Biochemist: The site on this target, the crossover junction endodeoxyribonuclease RusA from Sphingomonadales, mixes exposed hydrophobic side chains with acidic and basic ones. How does a nanobody cover the greasy parts without stranding a charge away from water?

The target sequence is: MTLTFLTLPISTNQLYRVFQNRSILSARGRSNKDAIAWEARAQHRGKPLAGPLAVEISLFWPDRRKHDIDNLKALLDACTGILWDDDGQIADLHTMKEYDKANPRVEMRVWELS

The starting nanobody is: QVQLQESGGGLVQPGGSLTLSCAASGYTDSILIMGWFRQAPGKENEGVAAIVGANGRGTYADSVKGRFTISRDNAKDTVYLRMNSLKPEDTAIYYCASLVLDLLTGGSLTYWGQGTQVTVSS

A model of the two together, with the target as the first chain:
């Protein structure tokens, strides 16, 4: 299956904050995750995929700044419970980054491995 | 709080067109996403289209790509779903939904409209 997200994932540093010696979701992290999850629900009917999965992710950034790979955590966490039950199901993960000022987005392909 | 009011549903023949509207009111500055979901009798709720941010770009379910267009009028806080080439399988109650930032908790909430019936039949 193929999905397009117009909400770009934020970095791990922005996703969590320390509160009372615990890591918790920041307000920005929660809203980012909820928006990505909302887009996933709008594009995927039915149950999360079962079994081992392959995932391809293309991140199209609106600027040429350095974007750390850890942005994937927000994206994968947001899709958990929608596209898959546990991201431990992802046995094969490919990711690439590009620049596209006119059309910033995430493109994702997900399929079952046999 | 956000309130959503749908309009524009009705009966249409196969191959016909309809445009749904969803007007948002209340604390609309905190809206992150607006979109459309639908539920046919005896089926689960499914996403149709969503529009993110102010740029007016949308995402679509595969079953409606090329036939439906989501757009937003930021001046009126209104989202439209233009439906062309309608098929009997598009018959459903269409719900407007929005994801809204909850400034008090730092979380977010989904608000739903009341739904509008679209029936595609001869």
């Amino acid at each position: 299956m193929t999905l397009t997200f117009l909400t770009l994932p934020i970095s791990t540093n922005q996703l969590y904050r320390v509160f009372q010696n615990r890591s918790i979701l920041s307000a920005r992290g929660r809203s980012n995750k909820d928006a990505i999850a909302w887009e996933a629900r709008a594009q995927h009917r039915g149950k999360p995929l079962a079994g081992p999965l392959a995932v391809e992710i293309s991140l199209f950034w609106p600027d040429r700044r350095k974007h750390d790979i850890d942005n994937l955590k927000a994206l994968l966490d947001a899709c958990t419970g929608i596209l898959w039950d546990d991201d431990g199901q992802i046995a094969d993960l490919h990711t690439m980054k590009e620049y596209d000022k006119a059309n910033p987005r995430v493109e994702m392909r997900v399929w079952e491995l046999s | 709080q956000v309130q959503l009011q749908e309009s524009g549903g009705g009966l249409v023949q196969p191959g016909g067109s309809l445009t749904l509207s969803c007007a948002a009111s209340g604390y609309t500055d905190s809206i992150l996403i607006m979109g459309w979901f639908r539920q046919a009798p005896g089926k689960e709720n499914e996403g149709v289209a969503a529009i993110v941010g102010a740029n007016g770009r949308g995402t679509y379910a595969d079953s409606v790509k090329g036939r439906f267009t989501i757009s937003r009028d930021n001046a009126k806080d209104t989202v439209y779903l233009r439906m062309n080439s309608l098929k009997p399988e598009d018959t459903a109650i269409y719900y407007c939904a929005s994801l809204v930032l909850d400034l008090l908790t730092g979380g977010s909430l989904t608000y739903w409209g009341q739904g509008t019936q679209v029936t595609v039949s001869s």

Structural biologist: Initially, binder Ile33, Phe37, Ala50, Ala97 and Leu99 gather around target Trp38, on a helix. CDR2 covers target Leu6, and framework Glu46 forms a salt bridge with target Arg45. Numbering is sequential along each chain, with no antibody scheme. All structures and binding effects here are computed, not measured.

Biochemist: What does R57Y do in the binder's CDR2?

Structural biologist: It makes a poorer predicted binder. Arg57 lies against target Leu6 and Asn103 and hydrogen-bonds to the latter, whereas tyrosine retains only Leu6. The rigid ring probably cannot follow arginine's path to that loop. The starting design remains the running best.

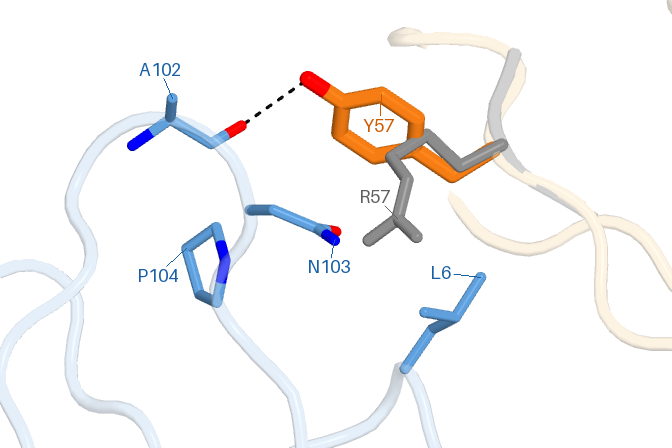
R57Y near target Leu6, Asn103 and Pro104, with the old side chain gray, the new one orange and target residues blue. The close-ups each come from a single predicted structure, whose polar contacts are dashed; the text counts only contacts that most of the models share.

Biochemist: And G58A, next door?

Structural biologist: Predicted binding is essentially unchanged. Either residue only grazes target Leu6. Binder Arg57 gains contact with target Pro104 while binder Thr59 loses target Thr4, perhaps an even trade. The edit is not kept.

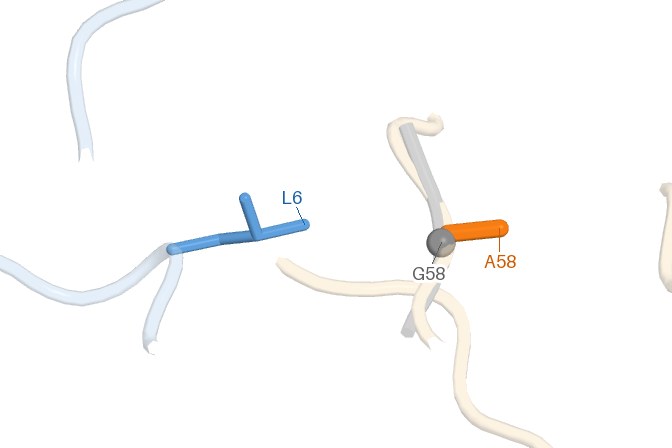
G58A beside target Leu6.

Biochemist: What about N55T+L99M, in CDR2 and CDR3?

Structural biologist: This variant outperforms the start in silico. Thr55 brushes target Leu6, where asparagine has no steady contact. Met99 covers the same target residues as leucine, Asp34, Ala35 and Trp38, and its flexible chain may fit them more comfortably. The framework also engages further: binder Phe37 meets target Arg41, binder Ala61 meets target Gln43, and binder Val48 forms a backbone hydrogen bond with target Ala42. Neither edit can take sole credit, and both enter the running best.

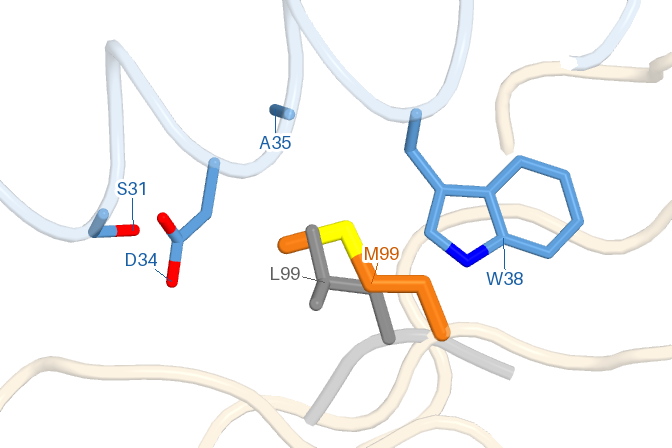
L99M with target Ser31, Asp34, Ala35 and Trp38.

Biochemist: How does S108H+T110F fare in CDR3?

Structural biologist: It ranks far worse, and the nanobody docks differently. In the running best, Ser108 hydrogen-bonds to target Asp34 through both side chain and backbone, and Thr110 hydrogen-bonds to target Trp38. His108 keeps a bond to Asp34, loses the backbone one and leans on target Ala37. Phe110 lies against target Trp38, Arg41 and Ile82 but has no hydroxyl to bond with. Small polar residues seem to suit this stretch, though the two effects cannot be separated.

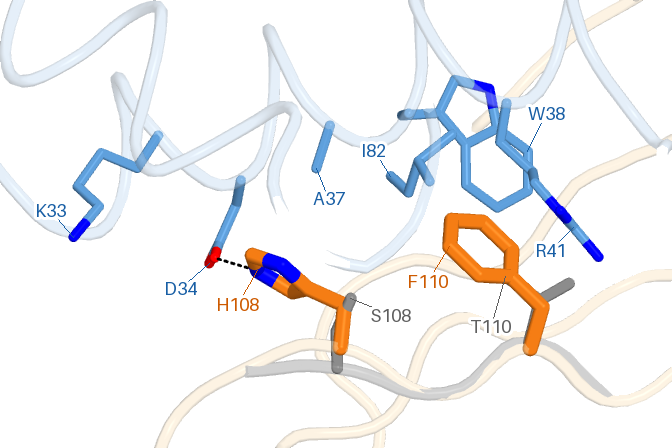
S108H+T110F near target Asp34, Ala37, Trp38, Arg41 and Ile82, with the old binder laid onto the new pose.

Biochemist: What happens with S98Y+M99L, in the same loop?

Structural biologist: Predicted binding is greatly reduced. Ser98 skims target Trp38, while Tyr98 finds no steady partner. Leu99 keeps methionine's contacts. Elsewhere, binder Val52 leaves target Glu39, and backbone-directed hydrogen bonds disappear between binder Asp62 and target Thr2 and between binder Gly106 and target Ser31. The tyrosine may disturb the loop, but the return to leucine could also contribute.

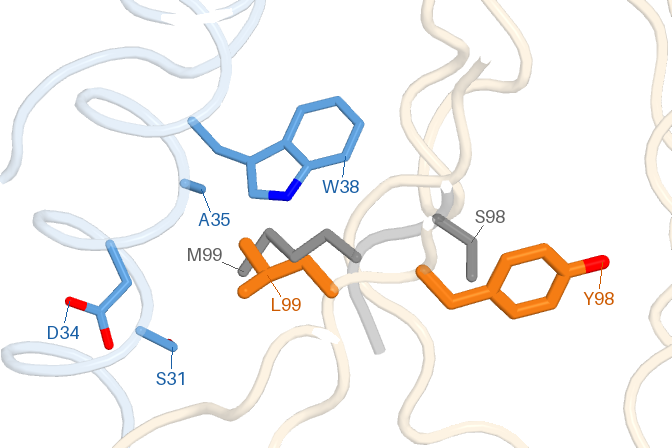
S98Y+M99L near target Ser31, Asp34, Ala35 and Trp38.

Biochemist: And G58A on the present running best?

Structural biologist: Here it is expected to be a much weaker binder. Position 58 still only grazes target Leu6. Binder Ala50 gains target Trp38, but binder Val52 loses target Glu39, and the backbone bonds from binder Gly106 and Ser108 to target Ser31 and Asp34 vanish. The local contacts don't explain this, but evidently an edit tolerated in one background can be costly in another.

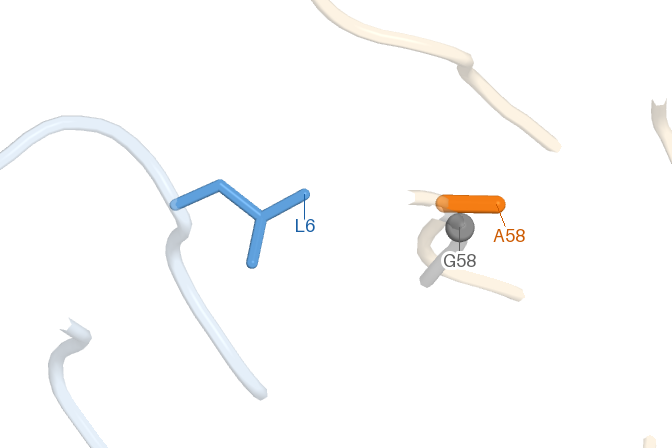
G58A next to target Leu6.

Biochemist: What does G106E do in CDR3?

Structural biologist: It ranks about the same. Glycine's backbone hydrogen bond to target Ser31 gives way to a backbone bond from Glu106 to target Arg30. No salt bridge appears, so the added charge seems to earn nothing. Gly106 stays.

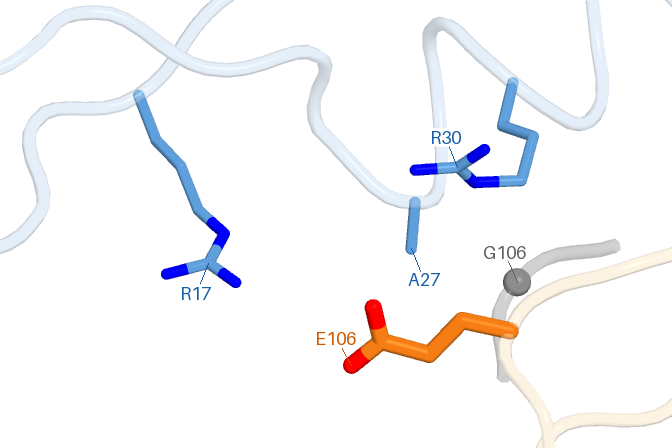
G106E with target Arg17, Ala27 and Arg30.

Biochemist: How about M99W?

Structural biologist: It underperforms badly in silico, and no reliable docking emerges. Binder Met99 lies across target Asp34, Ala35 and Trp38. A broad, rigid indole is probably too much for that space, although there are no trustworthy new contacts to inspect.

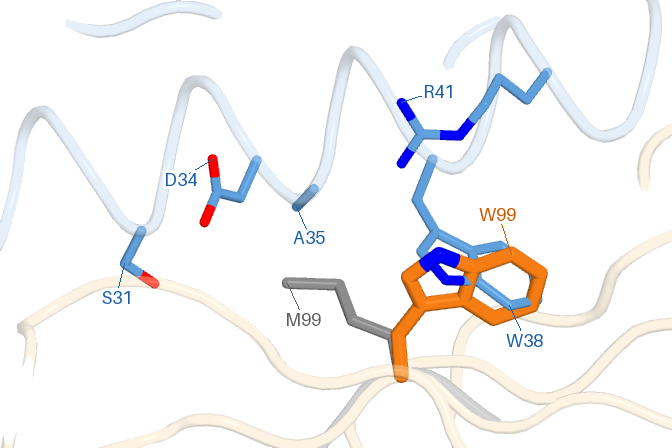
M99W laid onto the earlier design's pose, near target Asp34, Ala35, Trp38 and Arg41.

Biochemist: And M99N?

Structural biologist: That is a much poorer predicted binder, also without a dependable pose. Asparagine is short and polar, so it would presumably cover less of target Ala35 and Trp38 while burying an amide that needs hydrogen-bond partners. Avoiding bulk is apparently not enough.

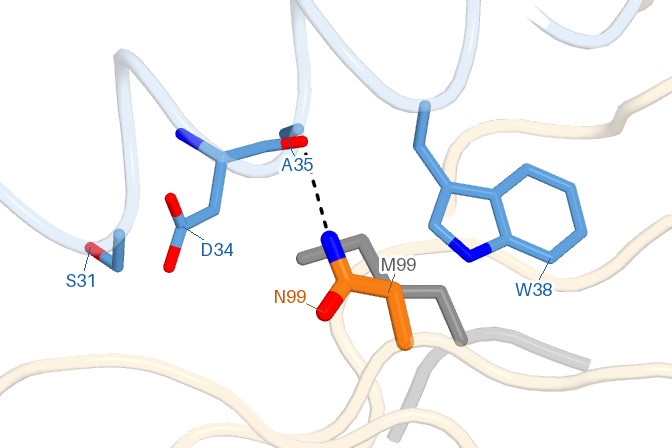
M99N with target Ser31, Asp34, Ala35 and Trp38.

Biochemist: Back in CDR2, what comes of R57L?

Structural biologist: Predicted binding is sharply reduced. Arg57 rests against target Leu6 and Asn103, and the shorter leucine hardly reaches either. The bonds from binder Asp62 to target Thr2 and from binder Gly106 to target Ser31 also go. As with tyrosine, lost contact with Asn103 is a plausible cause in this background.

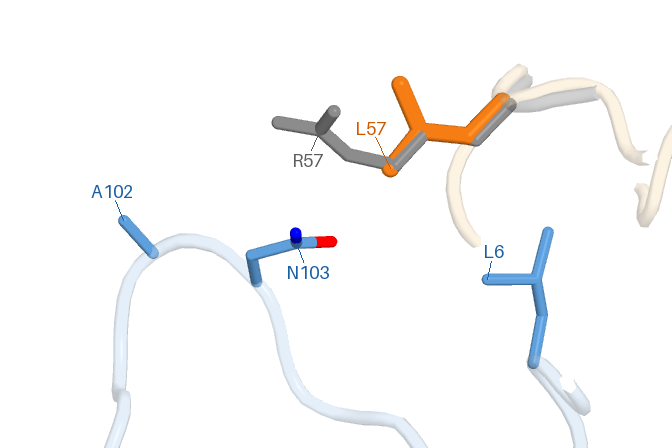
R57L near target Leu6, Ala102 and Asn103.

Biochemist: What about S108K in CDR3?

Structural biologist: It ranks far worse, with no convincing placement on the target. Lysine might look like a partner for target Asp34, but Ser108 already hydrogen-bonds to it at close range. A long chain likely overshoots, and could bring its charge near target Arg41. The histidine variant also fits a preference for something small here.

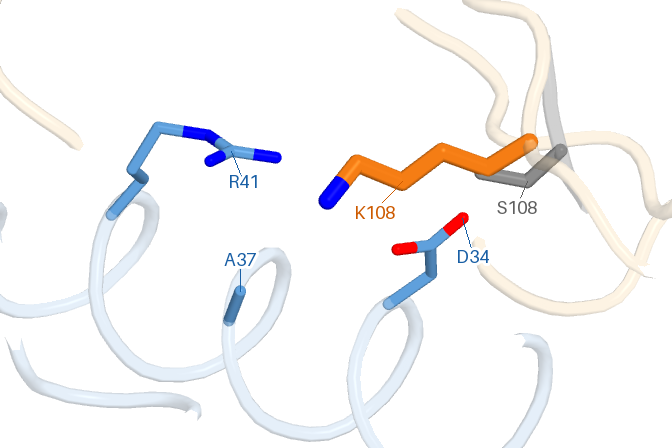
S108K laid onto the earlier design's pose, with target Asp34, Ala37 and Arg41.

Biochemist: How does A97Y, at the base of CDR3, turn out?

Structural biologist: It is expected to be a far weaker binder, and its position on the target is unresolved. Ala97 sits directly against target Trp38. Its methyl group probably leaves room for the indole, and a tyrosine ring would compete for that room.

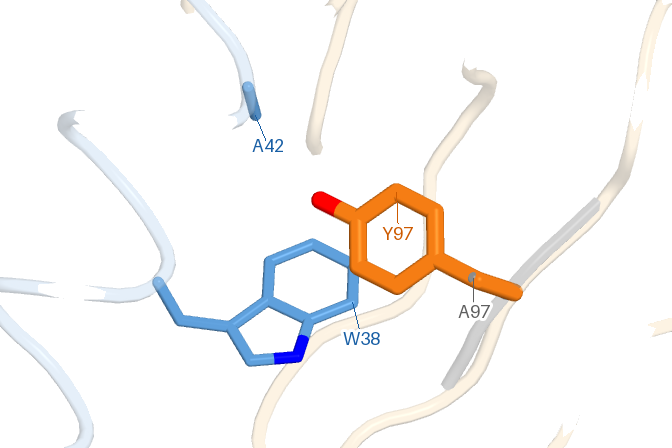
A97Y laid onto the earlier design's pose, with target Trp38 and Ala42.

Biochemist: And G35F, in the binder's CDR1?

Structural biologist: It underperforms by a wide margin in silico and yields no credible complex. Binder Gly35 makes only glancing contact with target Trp38, but its lack of a side chain may be what matters. Phenylalanine would plausibly fill the hollow that receives the tryptophan.

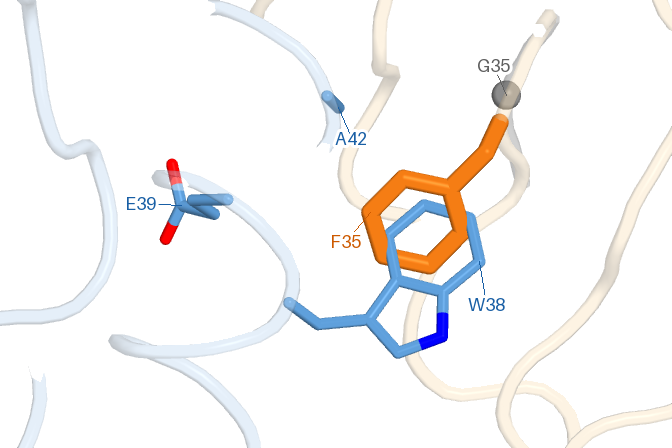
G35F laid onto the earlier design's pose, with target Trp38, Glu39 and Ala42.

Biochemist: What does M99K give?

Structural biologist: A far poorer predicted binder, with no settled pose. Lysine resembles methionine in length and flexibility, but despite nearby target Asp34, its charge may be costly to bury against target Ala35 and Trp38. Together, the variants at binder position 99 suggest a need for a medium-sized, nonpolar chain.

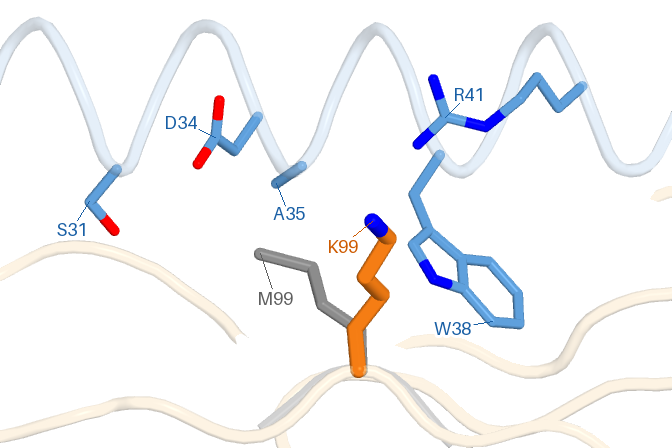
M99K laid onto the earlier design's pose, near target Asp34, Ala35, Trp38 and Arg41.

Biochemist: What about G107Y, further along CDR3?

Structural biologist: Predicted binding is improved. Glycine scarcely meets target Arg30 and Asp34, whereas Tyr107 lies against Arg30. An aromatic face suits arginine's flat, charged head and aliphatic stem, which may explain the gain. Binder Leu101 also settles on target Ser31 and binder Asp62 on target Thr2, although binder Ser108 loses its backbone bond to Asp34. Tyr107 joins the running best.

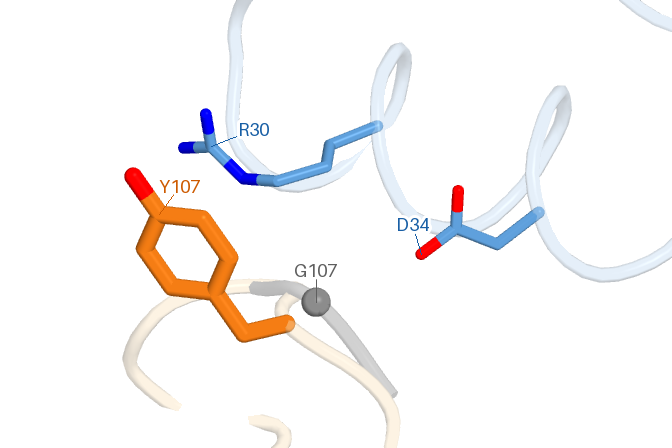
G107Y with target Arg30 and Asp34.

Biochemist: And L32Y in CDR1?

Structural biologist: It ranks better and is carried forward. Leu32 only brushes target Ala35. Tyr32 rests against it and hydrogen-bonds to target Thr7, so a ring with a polar tip seems well matched to this spot. Binder Ser108 fits less closely against target Asp34, but keeps its hydrogen bond.

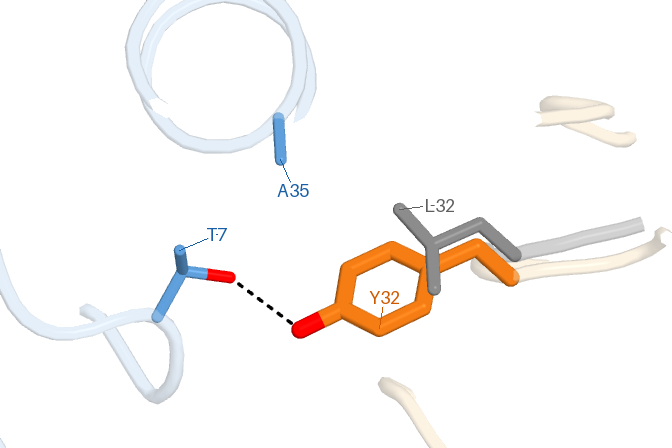
L32Y with target Thr7 and Ala35.

Biochemist: How does R57L+L103W fare, in CDR2 and CDR3?

Structural biologist: Predicted binding is roughly unchanged. Leu57 gives up arginine's hydrogen bonds to target Asn103 and the Pro104 backbone, and only skims target Leu6 and Asn103. Trp103 reaches target Ser31, where leucine has no steady contact. Binder Ser108 closes on target Asp34 again, but binder Ile33 loses target Ala35, and binder Thr105 and Tyr107 lose target Arg30. Tryptophan may offset the loss of arginine, or this background may depend on it less. Neither edit is kept.

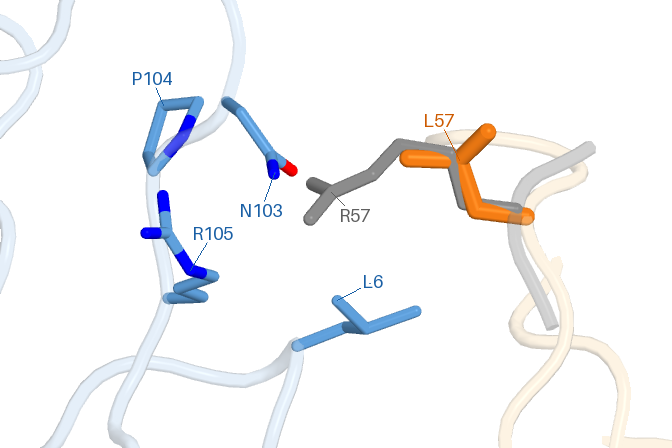
R57L with target Leu6, Asn103, Pro104 and Arg105.

Biochemist: Which design is best overall?

Structural biologist: The one carrying L32Y+N55T+L99M+G107Y. It ranks far better than the start and has a confidently predicted interface, though whether it really binds is unknown.

Its sequence is: QVQLQESGGGLVQPGGSLTLSCAASGYTDSIYIMGWFRQAPGKENEGVAAIVGATGRGTYADSVKGRFTISRDNAKDTVYLRMNSLKPEDTAIYYCASMVLDLLTGYSLTYWGQGTQVTVSS

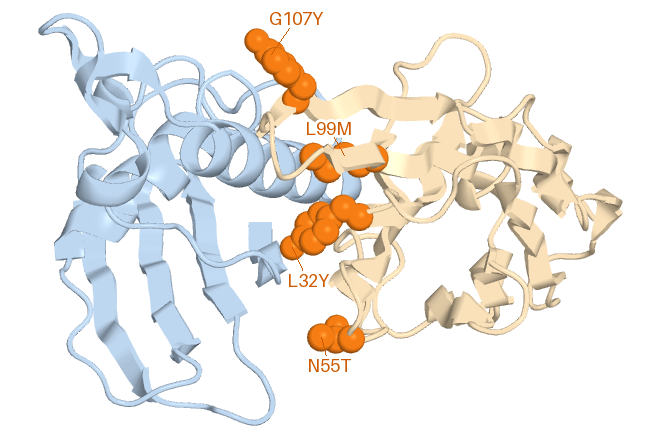
The final complex, target pale blue and binder pale orange, with side chains that differ from the start as orange spheres.

Biochemist: So what does this target want from a binder?

Structural biologist: The predictions favor a hydrophobic cradle for target Trp38: binder Ile33 and Phe37 around it, small Gly35 and Ala97 leaving space, and a medium nonpolar chain such as methionine at 99. Beside it, they favor small hydroxyl residues, with binder Ser108 bonding to target Asp34 and binder Thr110 to Trp38.

At the edges they favor tyrosines, binder Tyr32 for target Thr7 and Ala35, and binder Tyr107 for target Arg30. Binder Val52, Arg57 and Thr59 cover target Leu6, and arginine's reach toward target Asn103 is preferred, though not indispensable in every setting. The framework adds backbone bonds to target Ala42 and His44, plus the salt bridge from binder Glu46 to target Arg45, none of them tested directly.

They disfavor aromatic bulk at binder positions 35, 97 and 99, polarity or charge at 99, and lysine at 108. Glycine is the safer choice at 58, where the predicted cost of even a methyl group depends on the rest of the design.